# Changing a minibinder against acireductone dioxygenase

The target is acireductone dioxygenase from Saccharopolyspora erythraea.

Target sequence: MSLLTVWPDTDAGTVELRTEDPQEITDVLKQFGVSFSRWELRELPERPSSEEVLEAYRAEVDEVIEREGYIKVDAAVMAPSQDPQWPAQAKAAREKFLSEHTHDDDEDRFFARGAGVFYLHIGDRVYAMLCEAGDLLSVPANTTHWFDMGTEPDFVAIRFFHDDDGWVGAFLNTDTAEKFPTFDELMASR

Starting binder: MSEERRLVREMFEALRRKVEEYLREKSDRQSEEYEELFEERFSNLLALIFIFYMYARDKEDQKFFQELADEVSEFRERLRRRLR

Nothing here is measured in the lab: every structure and every effect on binding comes from a computer prediction.

## Round 1: methionine 54 to glutamate

Changing methionine 54 to glutamate on the binder raises predicted affinity over the starting design. Met54, in the binder's second helix, lies against the target's Arg159, Phe161 and Trp167. Glutamate keeps the Trp167 contact and forms salt bridges with Arg109 and Arg159.

Pairing with those arginines probably outweighs the cost of sitting near the target's negatively charged Glu107. This variant becomes the parent, the design that the next change is made on and compared with.

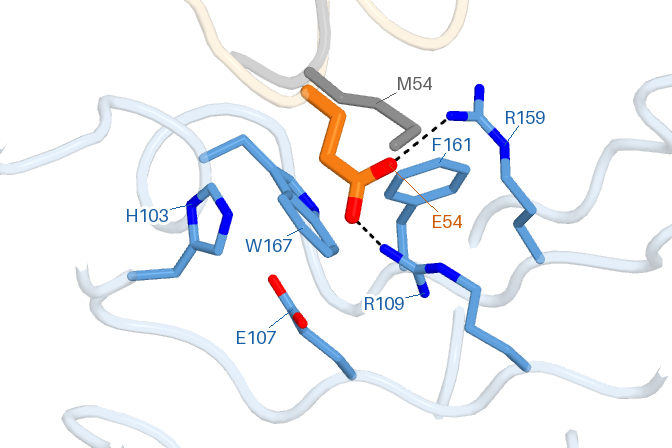
Methionine 54 to glutamate near Arg109, Arg159 and Trp167, with the old side chain in gray, the new one in orange and target residues in blue. In every panel, a dashed line is a polar contact in that particular model; the text counts only contacts that most of the models share.

## Round 2: arginine 41 to asparagine, arginine 57 to isoleucine

With arginine 41 changed to asparagine and arginine 57 to isoleucine, the binder is expected to bind less tightly. Arg41, in the second helix, rests against the target's Asp83, while the shorter asparagine only grazes Ser81 and Asp83. At binder loop position 57, both side chains touch the target's Phe171.

Losing a long, positive side chain beside Asp83 is a plausible cause, though the two changes cannot be separated. Neither is kept.

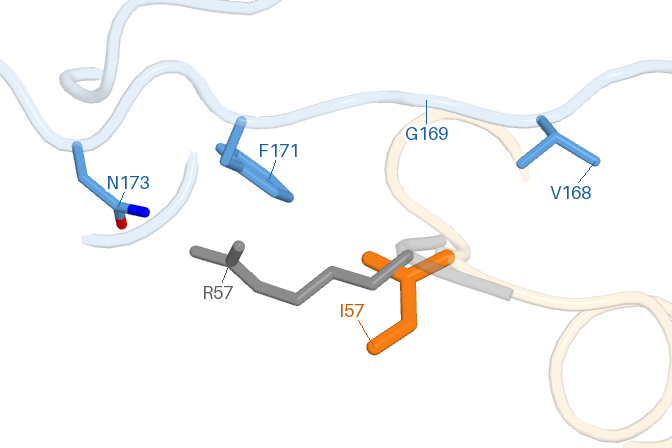
Arginine 57 to isoleucine, with the target's Val168, Gly169 and Phe171.

## Round 3: arginine 41 to glutamate, lysine 59 to glutamine

After arginine 41 changes to glutamate and lysine 59 to glutamine, the modelled complex is less stable. Glu41 puts a negative charge beside the target's Asp83. In the binder's third helix, Lys59 brushes the target's Asp165 and Val168, whereas glutamine makes no lasting contact.

Both changes remove a positive charge near a target aspartate, so either could be responsible. The parent stays as it is.

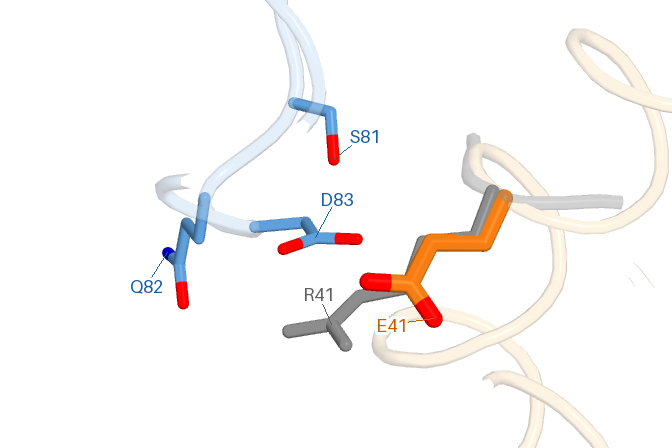
Arginine 41 to glutamate beside the target's Ser81, Gln82 and Asp83.

## Round 4: glutamate 4 to tyrosine, asparagine 44 to valine

Changing glutamate 4 to tyrosine and asparagine 44 to valine sharply lowers predicted affinity. In the parent, Glu4 in the first helix touches the target's Lys96. Asn44 in the second helix hydrogen bonds to the backbone of the target's Ala79 and leans on Trp86.

The variant cannot be placed reliably on the target, so its contacts are unknown. Valine's side chain cannot hydrogen bond and tyrosine lacks a charge to complement lysine, and either might matter. Both changes are dropped.

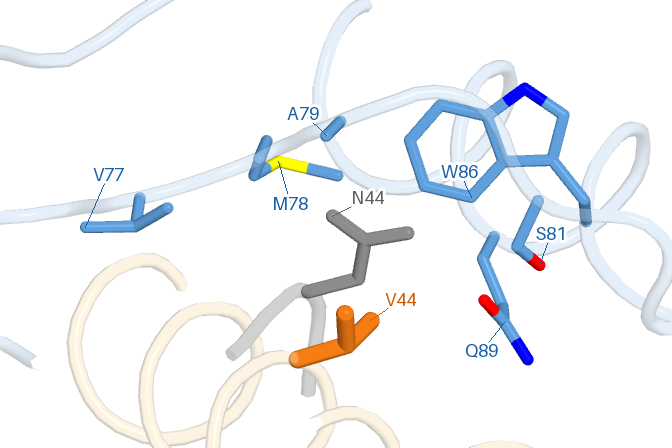
Asparagine 44 to valine, with the target's Ala79, Ser81 and Trp86.

## Round 5: alanine 47 to serine

With alanine 47 changed to serine, the binder is expected to bind about as tightly as the parent. Ala47, in the second helix, sits against Ala76 and Met78 on a target strand. Serine still touches Met78 and adds a hydrogen bond to the backbone of Val77.

A new hydrogen bond need not be a net gain, since both partners must give up bonds to water. The binder's Leu48 also loses contact with Met78, which may offset any benefit. Alanine stays in the parent.

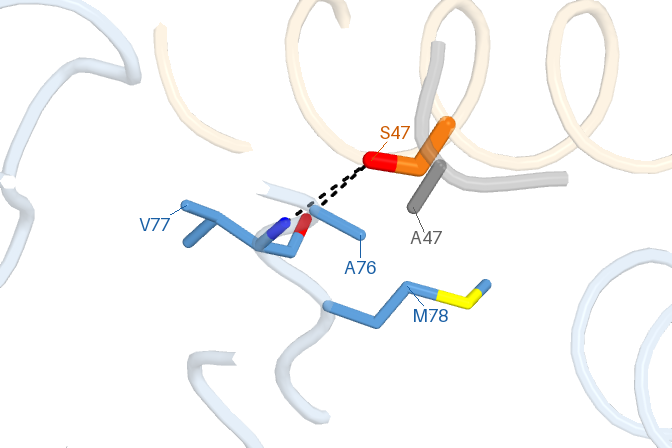
Alanine 47 to serine beside the target's Ala76, Val77 and Met78.

## Round 6: glutamate 3 to tryptophan, leucine 48 to tyrosine

Once glutamate 3 becomes tryptophan and leucine 48 becomes tyrosine, the computed complex is far less stable. Glu3, in the first helix, hardly reaches the target's Lys96. Leu48, in the second, nestles among the target's Met78, Trp86, Ala93 and Phe97.

No dependable binding arrangement emerges. A larger, hydroxyl-bearing ring may fit poorly in that hydrophobic patch, though the tryptophan could contribute too. The pair is set aside.

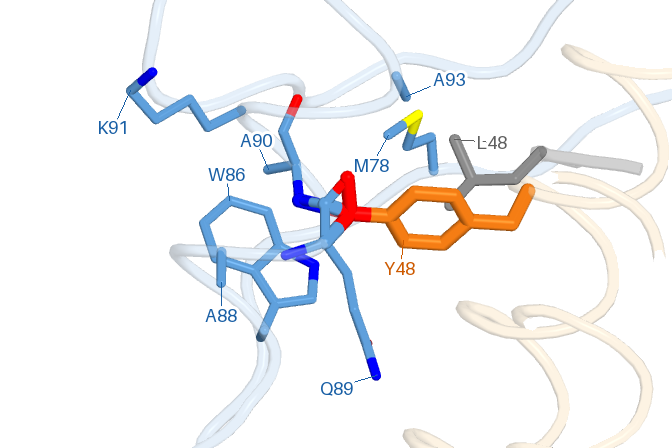
Leucine 48 to tyrosine, with the target's Met78, Trp86 and Ala93.

## Round 7: leucine 7 to lysine

Changing leucine 7 to lysine leaves predicted affinity about level with the parent. Leu7, in the first helix, touches Gln89 and Ala93 on a target helix, and lysine holds no consistent contact.

Those contacts may be worth little, or a salt bridge that appears between the binder's Glu40 and the target's Arg47 may compensate. The change is not carried forward.

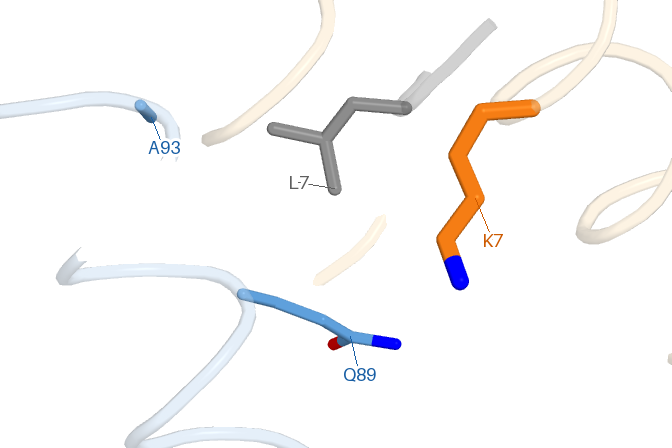
Leucine 7 to lysine near the target's Gln89 and Ala93.

## Round 8: glutamate 4 to proline, leucine 48 to aspartate

With glutamate 4 changed to proline and leucine 48 to aspartate, the binder is expected to bind far less tightly. The parent's Glu4 contacts the target's Lys96, and Leu48 occupies the patch around Met78, Trp86, Ala93 and Phe97.

The variant's position on the target is too uncertain to read contacts from. Burying aspartate among hydrophobic groups is usually costly, and proline removes the charge near Lys96 and may disturb the first helix. Neither change is kept.

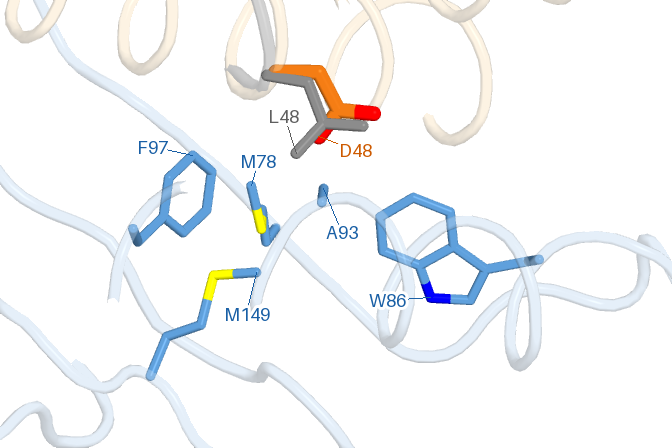
Leucine 48 to aspartate, laid onto the parent's pose, with the target's Met78, Trp86, Ala93 and Phe97.

## Round 9: alanine 47 to asparagine, phenylalanine 52 to glutamine

Following the change of alanine 47 to asparagine and phenylalanine 52 to glutamine, the modelled complex is far more stable. Asn47 trades alanine's contacts with the target's Ala76 and Met78 for a hydrogen bond to the Val77 backbone. Further along the second helix, Phe52 lies against the target's Ala93, Lys96 and Phe97, and glutamine keeps only Lys96.

The whole binder also shifts, and its Met11 leaves the target's Trp86 for Gln85 and Ala88. Serine 47 bonded to Val77 without a gain, so that bond alone seems an unlikely explanation. The pair may allow a better overall fit, but neither change can take sole credit. Both enter the parent.

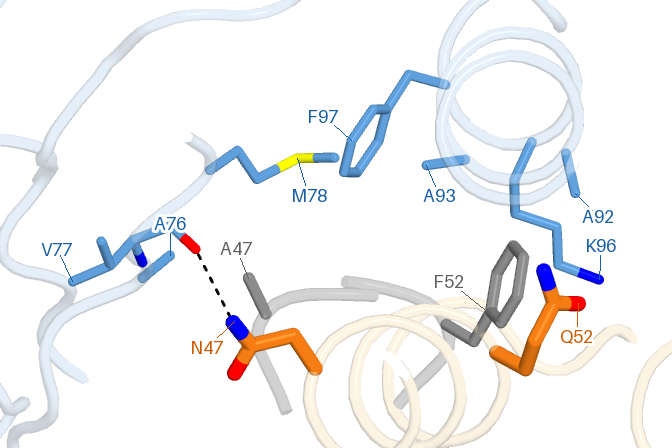
Alanine 47 to asparagine and phenylalanine 52 to glutamine, with the target's Val77, Met78, Ala93 and Lys96.

## Round 10: glutamate 40 to alanine, leucine 48 to isoleucine

Changing glutamate 40 to alanine and leucine 48 to isoleucine greatly reduces predicted affinity. Glu40, in the second helix, forms a salt bridge with the target's Arg47 and a hydrogen bond with Ser81. In the shifted parent, Leu48 rests on the target's Gln89, Ala92 and Ala93.

The variant finds no convincing placement. Alanine can make neither polar interaction, and isoleucine branches closer to the backbone than leucine, which may spoil a close fit. The blame cannot be divided, and both are dropped.

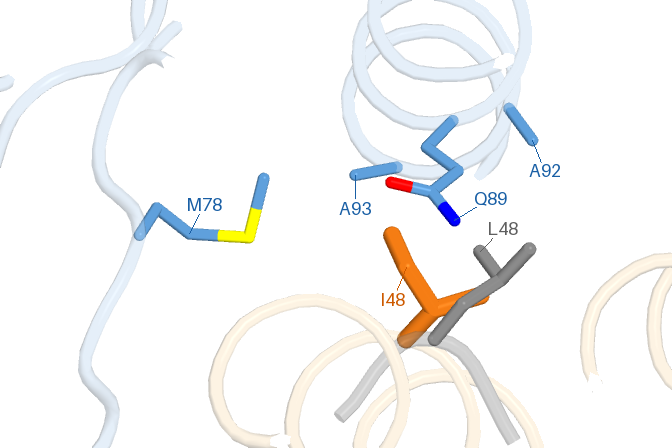
Leucine 48 to isoleucine, with the target's Gln89, Ala92 and Ala93.

## Round 11: lysine 26 to arginine, tyrosine 55 to glycine

With lysine 26 changed to arginine and tyrosine 55 to glycine, the binder is expected to bind more tightly. Position 26, in a binder loop, has no regular target contact with either side chain. Tyr55, at the end of the second helix, contacts the target's Lys96, Phe97, His101 and His103 and makes a backbone hydrogen bond with Lys96. Glycine only skims Lys96, Phe97 and Phe171.

Elsewhere, the binder's Asn44 gains a hydrogen bond to the target's Asp83, Phe50 reaches Asp74, and Ile51 reaches Ala93. Removing the ring may let the helix settle more closely, although glycine is not tested alone. Both changes join the parent.

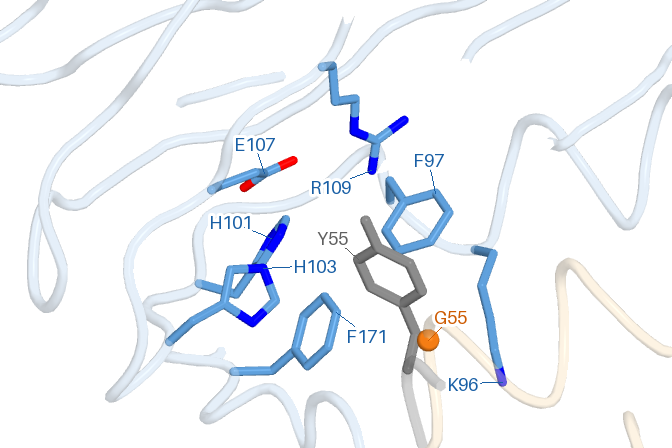
Tyrosine 55 to glycine, with the target's Lys96, Phe97, His101 and His103.

## Round 12: leucine 48 to arginine

After leucine 48 changes to arginine, the computed complex is far less stable. Leucine fits against the target's Gln89, Ala92 and Ala93, while the arginine variant has no trustworthy pose.

This single change isolates position 48. A long, charged side chain probably suits neither the space nor the nonpolar alanines. The tyrosine, aspartate and isoleucine variants, though each carries a second change, also fit a need for leucine's shape and hydrophobicity. Leucine stays.

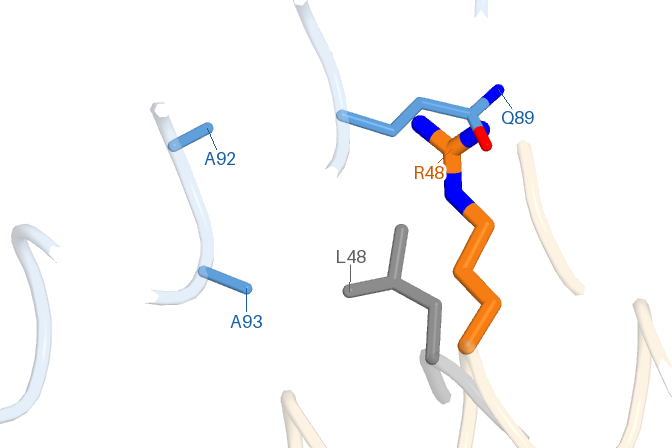
Leucine 48 to arginine beside the target's Gln89, Ala92 and Ala93.

## Round 13: glutamate 40 to arginine

Changing glutamate 40 to arginine lowers predicted affinity. The salt bridge with the target's Arg47 gives way to two positive charges close together. The new arginine touches the target's Ala79 and Ser81 and hydrogen bonds to the Pro80 backbone, but the binder's Asn44 loses its bonds to Ser81 and Asp83.

Repulsion and the rearranged hydrogen bonds likely outweigh the new contacts. The parent keeps glutamate.

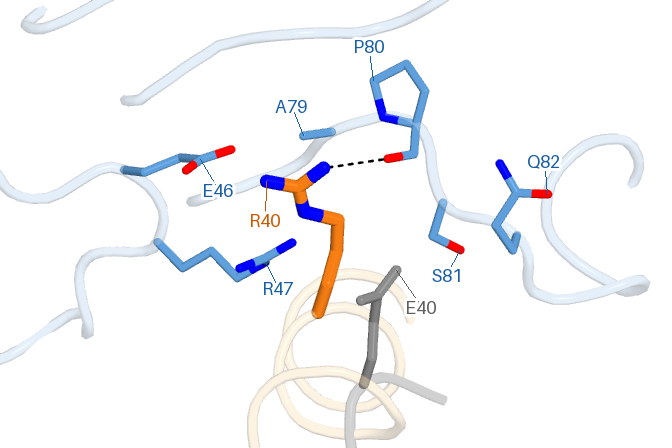
Glutamate 40 to arginine, with the target's Arg47, Ala79, Pro80 and Ser81.

## Round 14: aspartate 61 to glutamate, glutamine 62 to histidine

With aspartate 61 changed to glutamate and glutamine 62 to histidine, the binder is expected to bind about as tightly as before. Both sit in the third helix. Asp61 scarcely reaches the target's Lys96, and the longer glutamate forms a salt bridge with it. Histidine loses Gln62's hydrogen bond to the backbone of the target's Asp165 and only brushes Asp164 and Trp167.

The gain and loss may cancel, or both may be minor. The parent is unchanged.

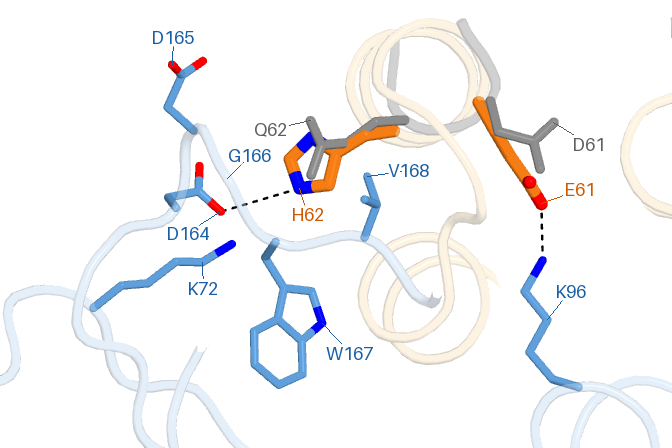
Aspartate 61 to glutamate and glutamine 62 to histidine, with the target's Lys96, Asp164, Asp165 and Trp167.

## Round 15: isoleucine 51 to methionine, glutamine 52 to leucine

Once isoleucine 51 becomes methionine and glutamine 52 becomes leucine, the modelled complex is about equally stable. Ile51, in the second helix, contacts the target's Met78, Ala93 and Lys96, while methionine reaches Phe97 and Phe155 instead. Leu52 still touches Lys96 but lacks the hydrogen bonds that the parent's Gln52 makes to it and to the Ala92 backbone.

Those bonds appear dispensable, unless methionine's aromatic contacts make up for them. Neither change is adopted.

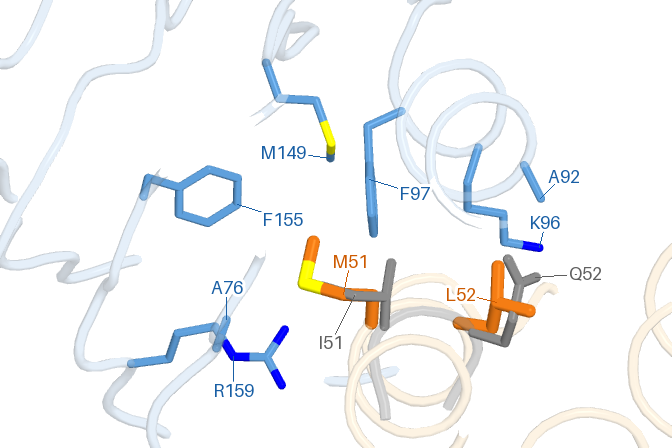
Isoleucine 51 to methionine and glutamine 52 to leucine, with the target's Ala92, Lys96, Phe97 and Phe155.

## Round 16: glutamate 4 to aspartate, methionine 11 to leucine

Changing glutamate 4 to aspartate and methionine 11 to leucine leaves predicted affinity roughly unchanged. Either acid at position 4 forms a salt bridge with the target's Lys96. Also in the first helix, Leu11 retains methionine's side-chain contact and backbone hydrogen bond with the target's Gln85, but loses Ala88 and Gln89.

The retained interactions seem to be enough. With no gain, the parent stands.

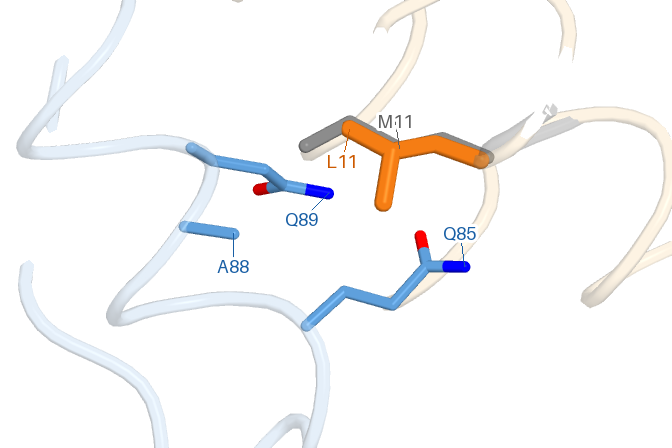
Methionine 11 to leucine, with the target's Gln85, Ala88 and Gln89.

## Round 17: glutamate 4 to aspartate

With only glutamate 4 changed to aspartate, the binder is expected to bind about as tightly as the parent. The salt bridge with the target's Lys96 survives the shorter side chain, plausibly because lysine is flexible enough to meet either acid.

This also suggests that leucine 11 has little effect in the previous round. Glutamate remains.

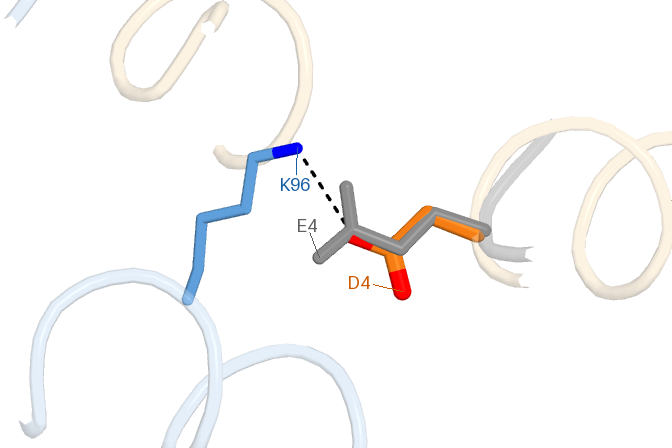
Glutamate 4 to aspartate beside the target's Lys96.

## The final design

The best design is the one from round 11. It carries lysine 26 to arginine, alanine 47 to asparagine, phenylalanine 52 to glutamine, methionine 54 to glutamate and tyrosine 55 to glycine. It is predicted to bind far more tightly than the start, and its interface is modelled with confidence.

Final binder: MSEERRLVREMFEALRRKVEEYLRERSDRQSEEYEELFEERFSNLLNLIFIQYEGARDKEDQKFFQELADEVSEFRERLRRRLR

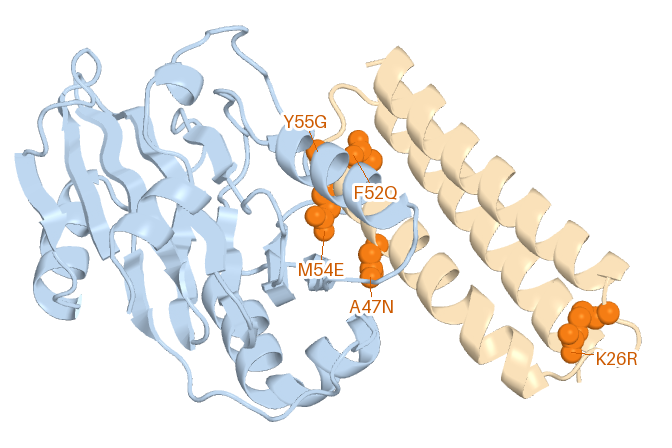
The whole final complex, with the target in pale blue, the binder in pale orange and side chains that differ from the start as orange spheres.

## What this target wants from a binder

The predictions favor an interface carried by the binder's second helix, with leucine at 48 against the target's Gln89, Ala92 and Ala93. Hydrophobic Phe50 and Ile51 support it, meeting the target strand from Asp74 to Met78.

Around that core, they favor complementary charges: glutamate at 40 facing the target's Arg47, glutamate at 54 facing Arg159, and either acid at 4 facing Lys96. Paired changes give weaker support for arginine at 41 near Asp83, lysine at 59 near Asp165, and a hydrogen-bonding asparagine at 44.

They also favor asparagine at 47, bonded to the target's Val77 backbone, together with glutamine at 52. Glycine at 55 is favored over tyrosine, at least alongside arginine 26. Positions 7, 11, 51, 52, 61 and 62 tolerate the alternatives tried on their respective parents.

The predictions argue against replacing Leu48, putting like charges together at 40 or 41, and assuming that more contact is always better: both rounds that remove an aromatic ring, at 52 and at 55, improve predicted binding.